# Fitting a Helical Minibinder to V-ATPase Subunit G

An exposed helix offers a binder no deep pocket. Its nonpolar side chains lie among charged ones, so a partner must cover the former without stranding the latter away from water. This was the problem posed by the helices of V-type proton ATPase subunit G from flowering plants (Mesangiospermae).

Target sequence: MEANRGQNGIQQLLAVEQEAQHIVNAARNAKMARLKQAKEEAEKEIAEFRVRMEKEFQRKVAESSGDSGANVKRLELETDAKIQNLKVEAARISHDVVHMLLKHVNTVRT

Starting binder, 72 residues: MSEKEKLKAELEKYLEELVDLAKKIKDPYKKQYFANKLEILVILGKISGEAGLKLVIEIAKEYIEQAKEAAA

The predicted pose of the binder on its target:
């Protein structure tokens, strides 16, 4: 509306403002793209952990598939101890105890 | 409190519920199965950023429903 006066100063100002808006929009889009990529990477890592956990479960079942009461009792004792330890570790998630967990993850049994 | 810290606190609540449910599972093989699921969620909860924590929380909710069926 007011930009139609034919004044070069006004047209130059509008061009600068349009370029500034383009830069801001490009930065916003790049930020959103990086956030989306981070989410997709997290989803992939979590899905891979779930697959590894399923394989470990199947391996543990095969390892303990004997019908002896000793194998079942050993499994129960091992499982109860793990759950008790995980109760403690679950309550400490906000404390960022990364080194101990990284060592545990790296020793995932095959 | 940051959004990440809020998400970790929320996850702690779900993991505590999953622990309680896992203890009720009578089948030792199913119990071990959920113990392994719980272990993975604890590890992911400690190392994940904000986006990952939101997903870990949704997975924890899924595992809680599965554990309720296994404990029934």
């Amino acid at each position: 509306m007011e930009a139609n006066r034919g004044q070069n100063g006004i047209q130059q100002l509008l061009a600068v403002e349009q370029e500034a808006q383009h830069i801001v929009n490009a930065a916003r889009n790049a930020k959103m793209a990086r956030l989306k990529q981070a989410k997709e990477e997290a989803e992939k890592e979590i899905a891979e952990f779930r697959v590894r956990m399923e394989k470990e479960f199947q391996r543990k079942v095969a390892e303990s598939s004997g019908d002896s009461g000793a194998n079942v009792k050993r499994l129960e004792l091992e499982t109860d101890a793990k759950i008790q330890n995980l109760k403690v570790e679950a309550a400490r998630i906000s404390h960022d105890v990364v080194h101990m967990l990284l060592k545990h993850v790296n020793t995932v049994r095959t | 409190m940051s959004e990440k810290e809020k998400l970790k606190a929320e996850l702690e609540k779900y993991l505590e519920e999953l622990v309680d449910l896992a203890k009720k599972i009578k089948d030792p093989y199913k119990k071990q199965y959920f113990a392994n699921k719980l272990e993975i969620l604890v590890i992911l909860g400690k190392i994940s950023g904000e986006a990952g924590l939101k997903l870990v929380i949704e997975i924890a909710k899924e595992y809680i429903e599965q554990a309720k069926e296994a404990a029934a």

All structures and binding outcomes described here were computed, and none came from experiment. Each step made substitutions in the template, the best binder so far, and was judged against it.

## 1. L55V

The substitution L55V, in binder helix 3, ranked far better than the starting design. Leucine had touched target Ala42, Glu43 and Ile46, and valine kept the last two. Farther away, binder Asn36, Glu39 and Ile40 all gained contact with target Phe57, suggesting that the benefit came from a change in how helix 2 was seated. Val55 entered the template.

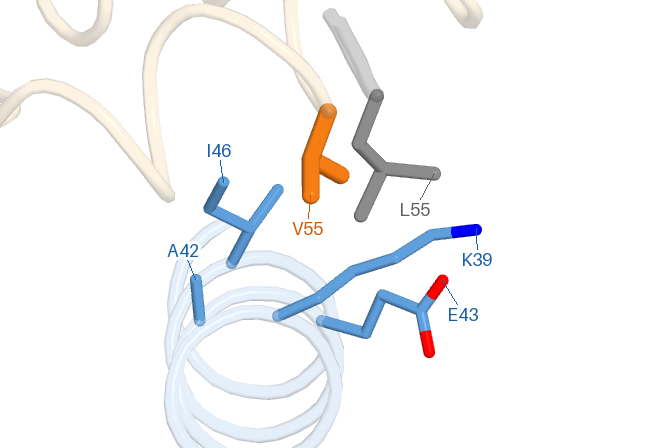
L55V near target Ala42, Glu43 and Ile46, with the old side chain gray, the new one orange and target residues blue. The close-ups each come from a single predicted structure, whose polar contacts are dashed; the description keeps to bonds found in a majority of the models.

## 2. A51Y and V55K

Together, A51Y and V55K scored far below the template. In helix 3, Tyr51 exchanged alanine's contact with target Ala38 for contacts with Lys39 and Glu43, including a hydrogen bond to the latter. Lys55 lost valine's packing against target Glu43 and Ile46, and the three new Phe57 contacts disappeared. A charge may suit this nonpolar spot poorly, although neither substitution was tested alone.

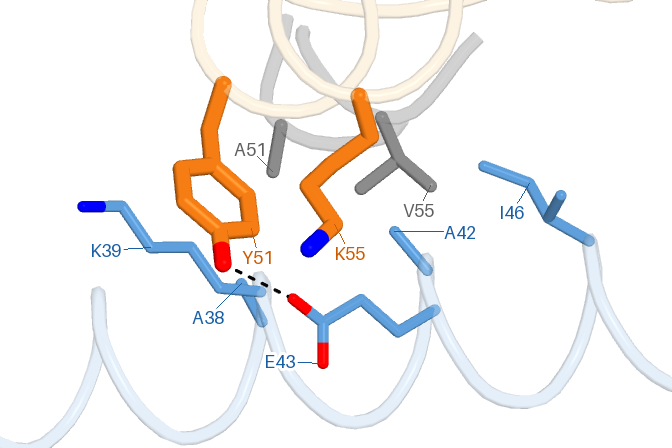
A51Y and V55K beside target Ala38, Lys39, Glu43 and Ile46.

## 3. E16Y and A35S

The pair E16Y and A35S outperformed the template in silico. Glu16 in helix 1 had lacked a steady partner, whereas tyrosine lay against target Lys87 and Ala91. In helix 2, Ser35 kept alanine's contact with target Ile83 and added Lys82. Either the broad ring or the small polar group could have helped, and both were carried forward.

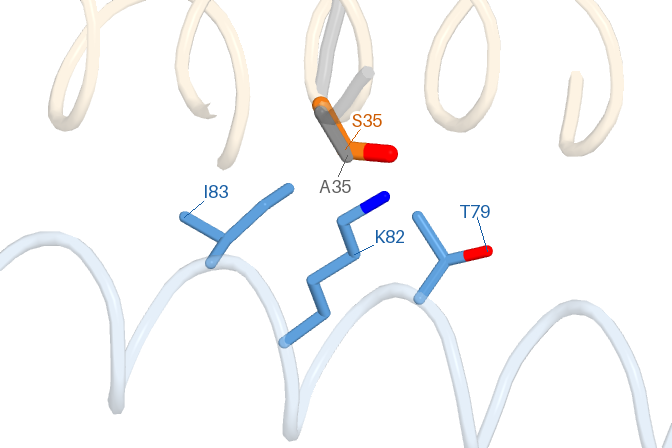
A35S beside target Thr79, Lys82 and Ile83.

## 4. E39L

E39L was predicted to destabilize the complex greatly. Glu39, in helix 2, had rested against target Met53, Phe57 and Leu86 while forming a salt bridge with Lys82. The variant could not be placed reliably on the target. Leucine supplies nonpolar surface but cannot pair with lysine, so the missing charge was a plausible cause.

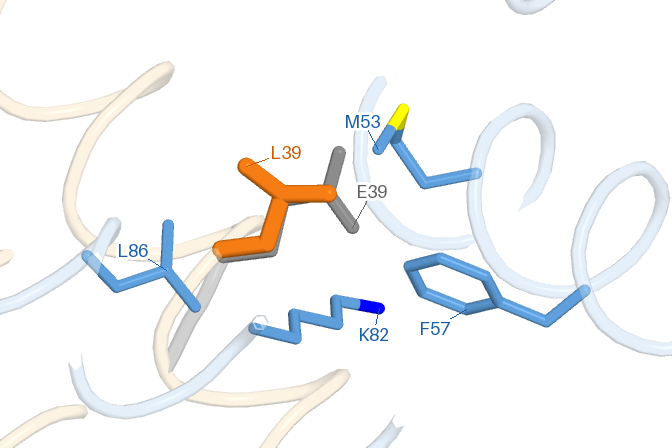
E39L laid onto the template's pose, near target Met53, Phe57, Lys82 and Leu86.

## 5. N36Q

With N36Q, the binder ranked worse. The longer amide in helix 2 still touched target Phe57, but its hydrogen bond moved from target Lys82 to the backbone of Met53. Binder Lys37 lost its salt bridge to target Glu54, and binder Glu39 and Ile40 left Phe57. One extra methylene apparently unsettled several neighbors.

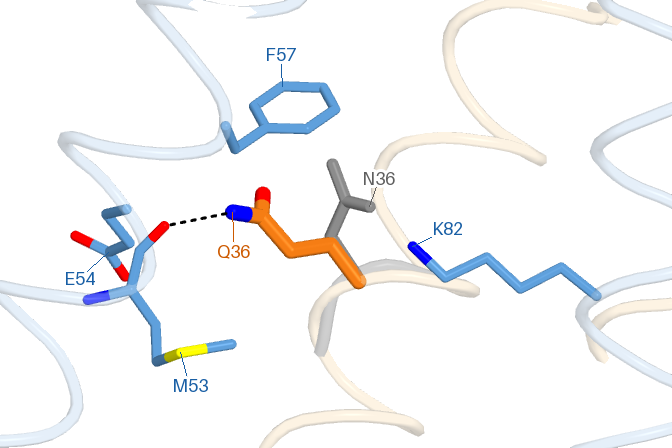
N36Q among target Met53, Glu54, Phe57 and Lys82.

## 6. N36V and I40R

Combining N36V with I40R gave a variant that ranked far worse, with no dependable model of the complex. Valine could not reproduce the hydrogen bond from binder Asn36 to target Lys82. Arginine put a positive charge where Ile40 had met target Phe49, Met53 and Phe57, close to Arg50. Either change to helix 2 could have been responsible.

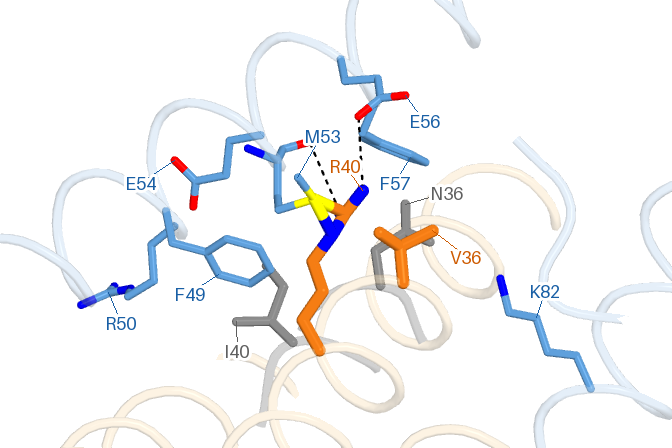
N36V and I40R with target Phe49, Arg50, Met53, Phe57 and Lys82.

## 7. A22M and S35Q

A22M with S35Q underperformed severely in silico. Binder Ala22 had only grazed target Ile83, while Ser35 sat against Lys82 and Ile83. Two larger side chains may have crowded this part of the target helix, but the variant's position was too uncertain to show it.

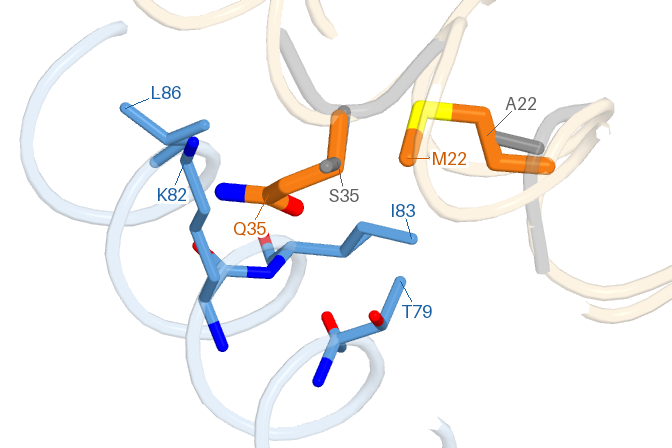
A22M and S35Q laid onto the template's pose, near target Lys82, Ile83 and Leu86.

## 8. V42L

The substitution V42L scored far below the template. Val42, in helix 2, had nestled among target Leu86, Glu89 and Ala90, and no trustworthy arrangement emerged with leucine. Since both residues are nonpolar, the likely difficulty was leucine's greater length or different branching.

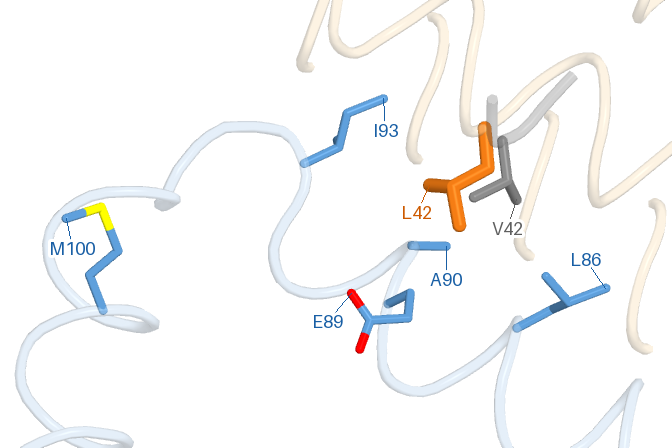
V42L beside target Leu86, Glu89, Ala90 and Ile93.

## 9. I40E and V55I

The variant carrying I40E and V55I was predicted to bind more tightly. Glu40 kept isoleucine's contacts with target Phe49 and Met53, gave up Phe57 and formed a salt bridge with Arg50. Ile55 added target Ala42 to valine's contacts. Elsewhere, binder Gln32 and Tyr33 reached target Phe57 as Glu39 left it, and Asn36 lost its hydrogen bond to target Lys82. Charge pairing and fuller packing may both have contributed, and the two substitutions joined the template.

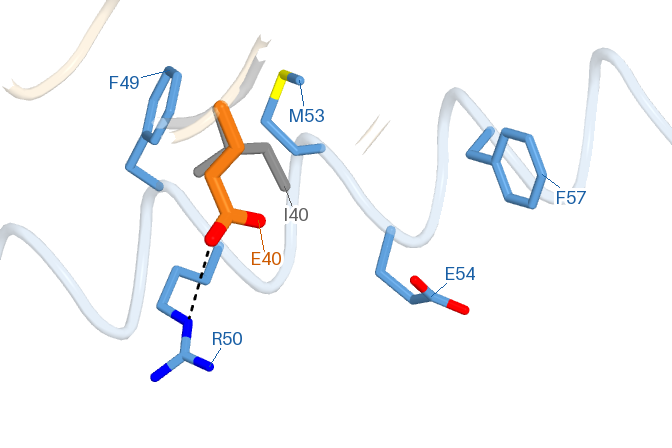
I40E among target Phe49, Arg50, Met53 and Phe57.

## 10. K26R

K26R ranked about level with the template. Neither lysine nor arginine at this binder loop position made lasting contact with the target, and the charge was conserved, which probably explained the indifference. Lys26 was retained.

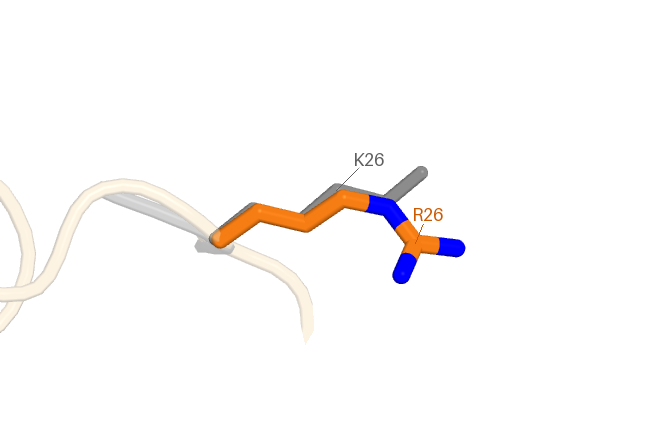
K26R, with no target residue near enough to be drawn.

## 11. K23R and Y33W

Introducing K23R and Y33W left predicted binding essentially unchanged. In helix 1, Arg23 kept the hydrogen bond to target Gln84 and stayed near the like charge of Lys87, but lost contact with Ile83. In helix 2, Trp33 preserved the packing against target Phe57 and added a hydrogen bond to Glu54. The effects may have been small or offsetting, and neither substitution was kept.

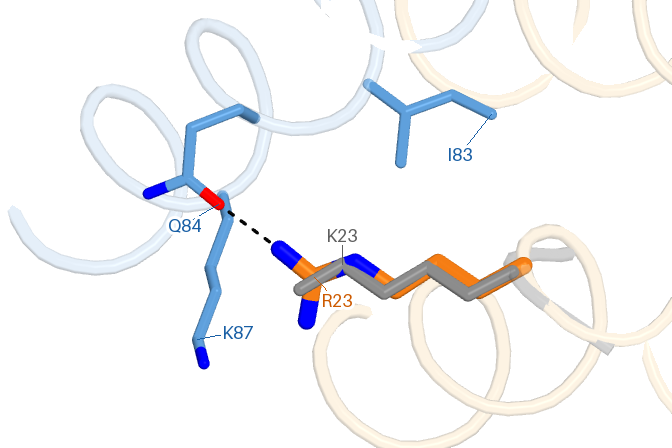
K23R beside target Ile83, Gln84 and Lys87.

## 12. V42F and L44F

V42F and L44F together ranked far worse, leaving the binding geometry unresolved. In helix 2, Val42 had fitted against target Leu86, Glu89 and Ala90, and Leu44 against Ile46 and Phe49. Excess bulk at position 42 would agree with step 8, although the second ring might also have interfered.

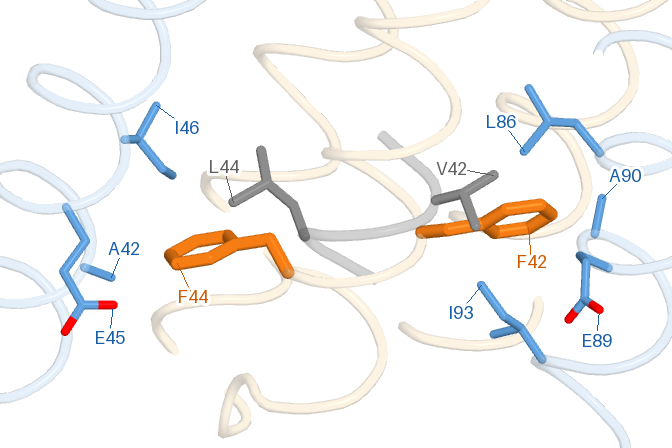
V42F and L44F with target Ile46, Leu86, Glu89 and Ala90.

## 13. L44A

The L44A variant was predicted to bind far more weakly. Alanine lost leucine's contacts with target Ile46 and Phe49 and found no steady replacement. Along the same helix, binder Tyr33, Leu38 and Glu40 parted from target Phe57, Ile83 and Met53, respectively. Leucine's nonpolar reach thus seemed to support packing well beyond its own site.

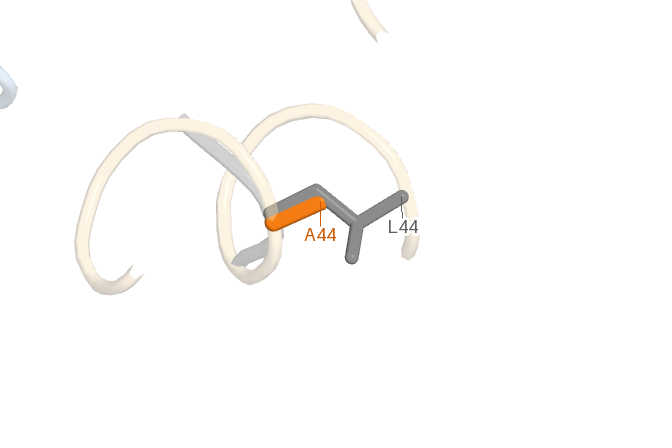
L44A, with the old binder laid onto the new pose and no target residue close enough to draw.

## 14. S35R

S35R fell far below the template in the ranking. Ser35 had lain against target Ile83, and the arginine variant had no reliably modelled placement. Alanine and serine had both been accommodated here, so this result and step 7 suggested limited room. Repulsion from target Lys82 may have added to the cost.

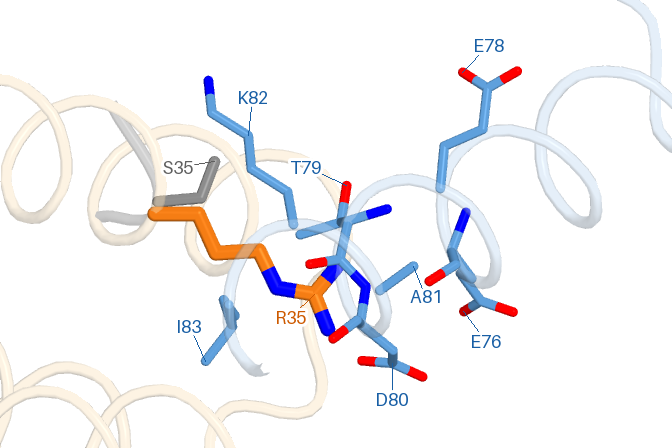
S35R laid onto the template's pose, near target Thr79, Asp80, Lys82 and Ile83.

## 15. L11Q and K37I

The combination of L11Q and K37I underperformed by a wide margin in silico. In helix 1, Gln11 met target Ile93, which leucine had only brushed. In helix 2, Ile37 traded lysine's salt bridge with target Glu54 for packing against Phe49 and Met53. Other contacts formed, but binder Gln32 and Asn36 left target Phe57. The lost ion pair, or a polar group disturbing the binder's own packing, might have outweighed the gains.

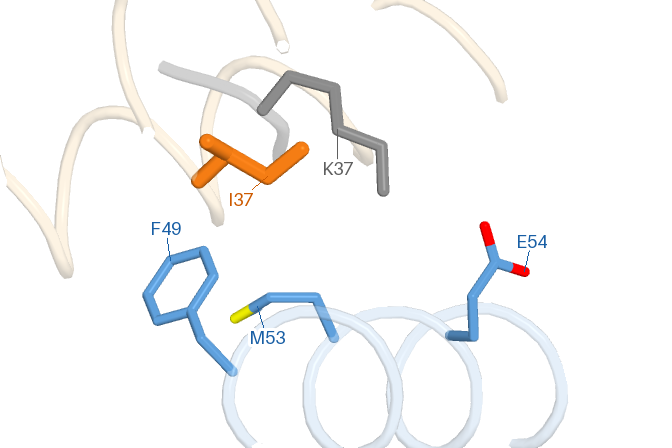
K37I beside target Phe49, Met53 and Glu54.

## 16. I55Y

With I55Y, the design scored about the same as the template. Tyrosine lost isoleucine's contact with target Ala42 but still covered Glu43 and Ile46. Helix 3 evidently had room for a ring here, so small size alone was unlikely to explain step 1. Ile55 stayed.

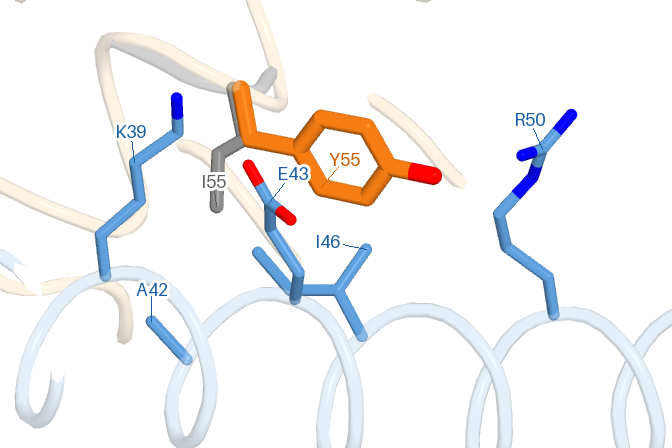
I55Y beside target Ala42, Glu43 and Ile46.

## 17. Y33V and G45Y

Y33V and G45Y were together predicted to destabilize the complex severely, and no convincing arrangement was found. Valine removed the helix 2 ring that had rested against target Phe57, while tyrosine added bulk where Gly45 had skimmed target Ile93. Lost packing and new crowding were both plausible causes.

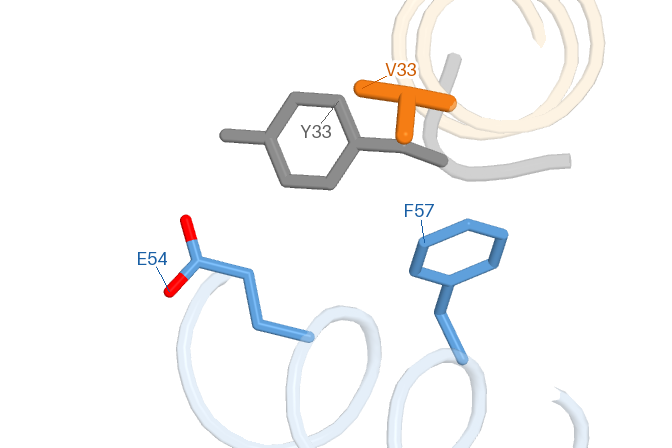
Y33V beside target Glu54 and Phe57.

## What the target asks of a binder

The best design was the template from step 9. It carried E16Y, A35S, I40E and L55I relative to the start, ranked far better, and had a confidently predicted interface.

Final binder: MSEKEKLKAELEKYLYELVDLAKKIKDPYKKQYFSNKLEELVILGKISGEAGLKIVIEIAKEYIEQAKEAAA

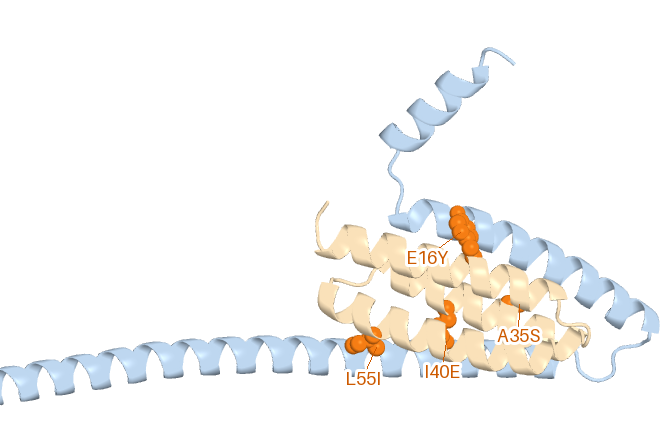
The final complex, with the target pale blue, the binder pale orange and side chains that differ from the start as orange spheres.

The predictions favored an interface centered on binder helix 2, with nonpolar packing bordered by complementary charges. Binder Leu44 covered target Ile46 and Phe49, compact Val42 fitted against target Leu86 and Ala90, and an aromatic residue at 33 met target Phe57. Binder Glu39, Glu40 and Lys37 paired with target Lys82, Arg50 and Glu54, respectively, although only Glu39 was tested alone. On the flanks, the better designs placed Tyr16 against target Lys87 and Ala91, and valine, isoleucine or tyrosine at 55 against target Ile46.

The predictions disfavored long side chains at binder position 35, enlarging Val42, lengthening Asn36, truncating Leu44 and replacing salt-bridging residues with nonpolar ones. Added bulk appeared acceptable only where the target left room for it.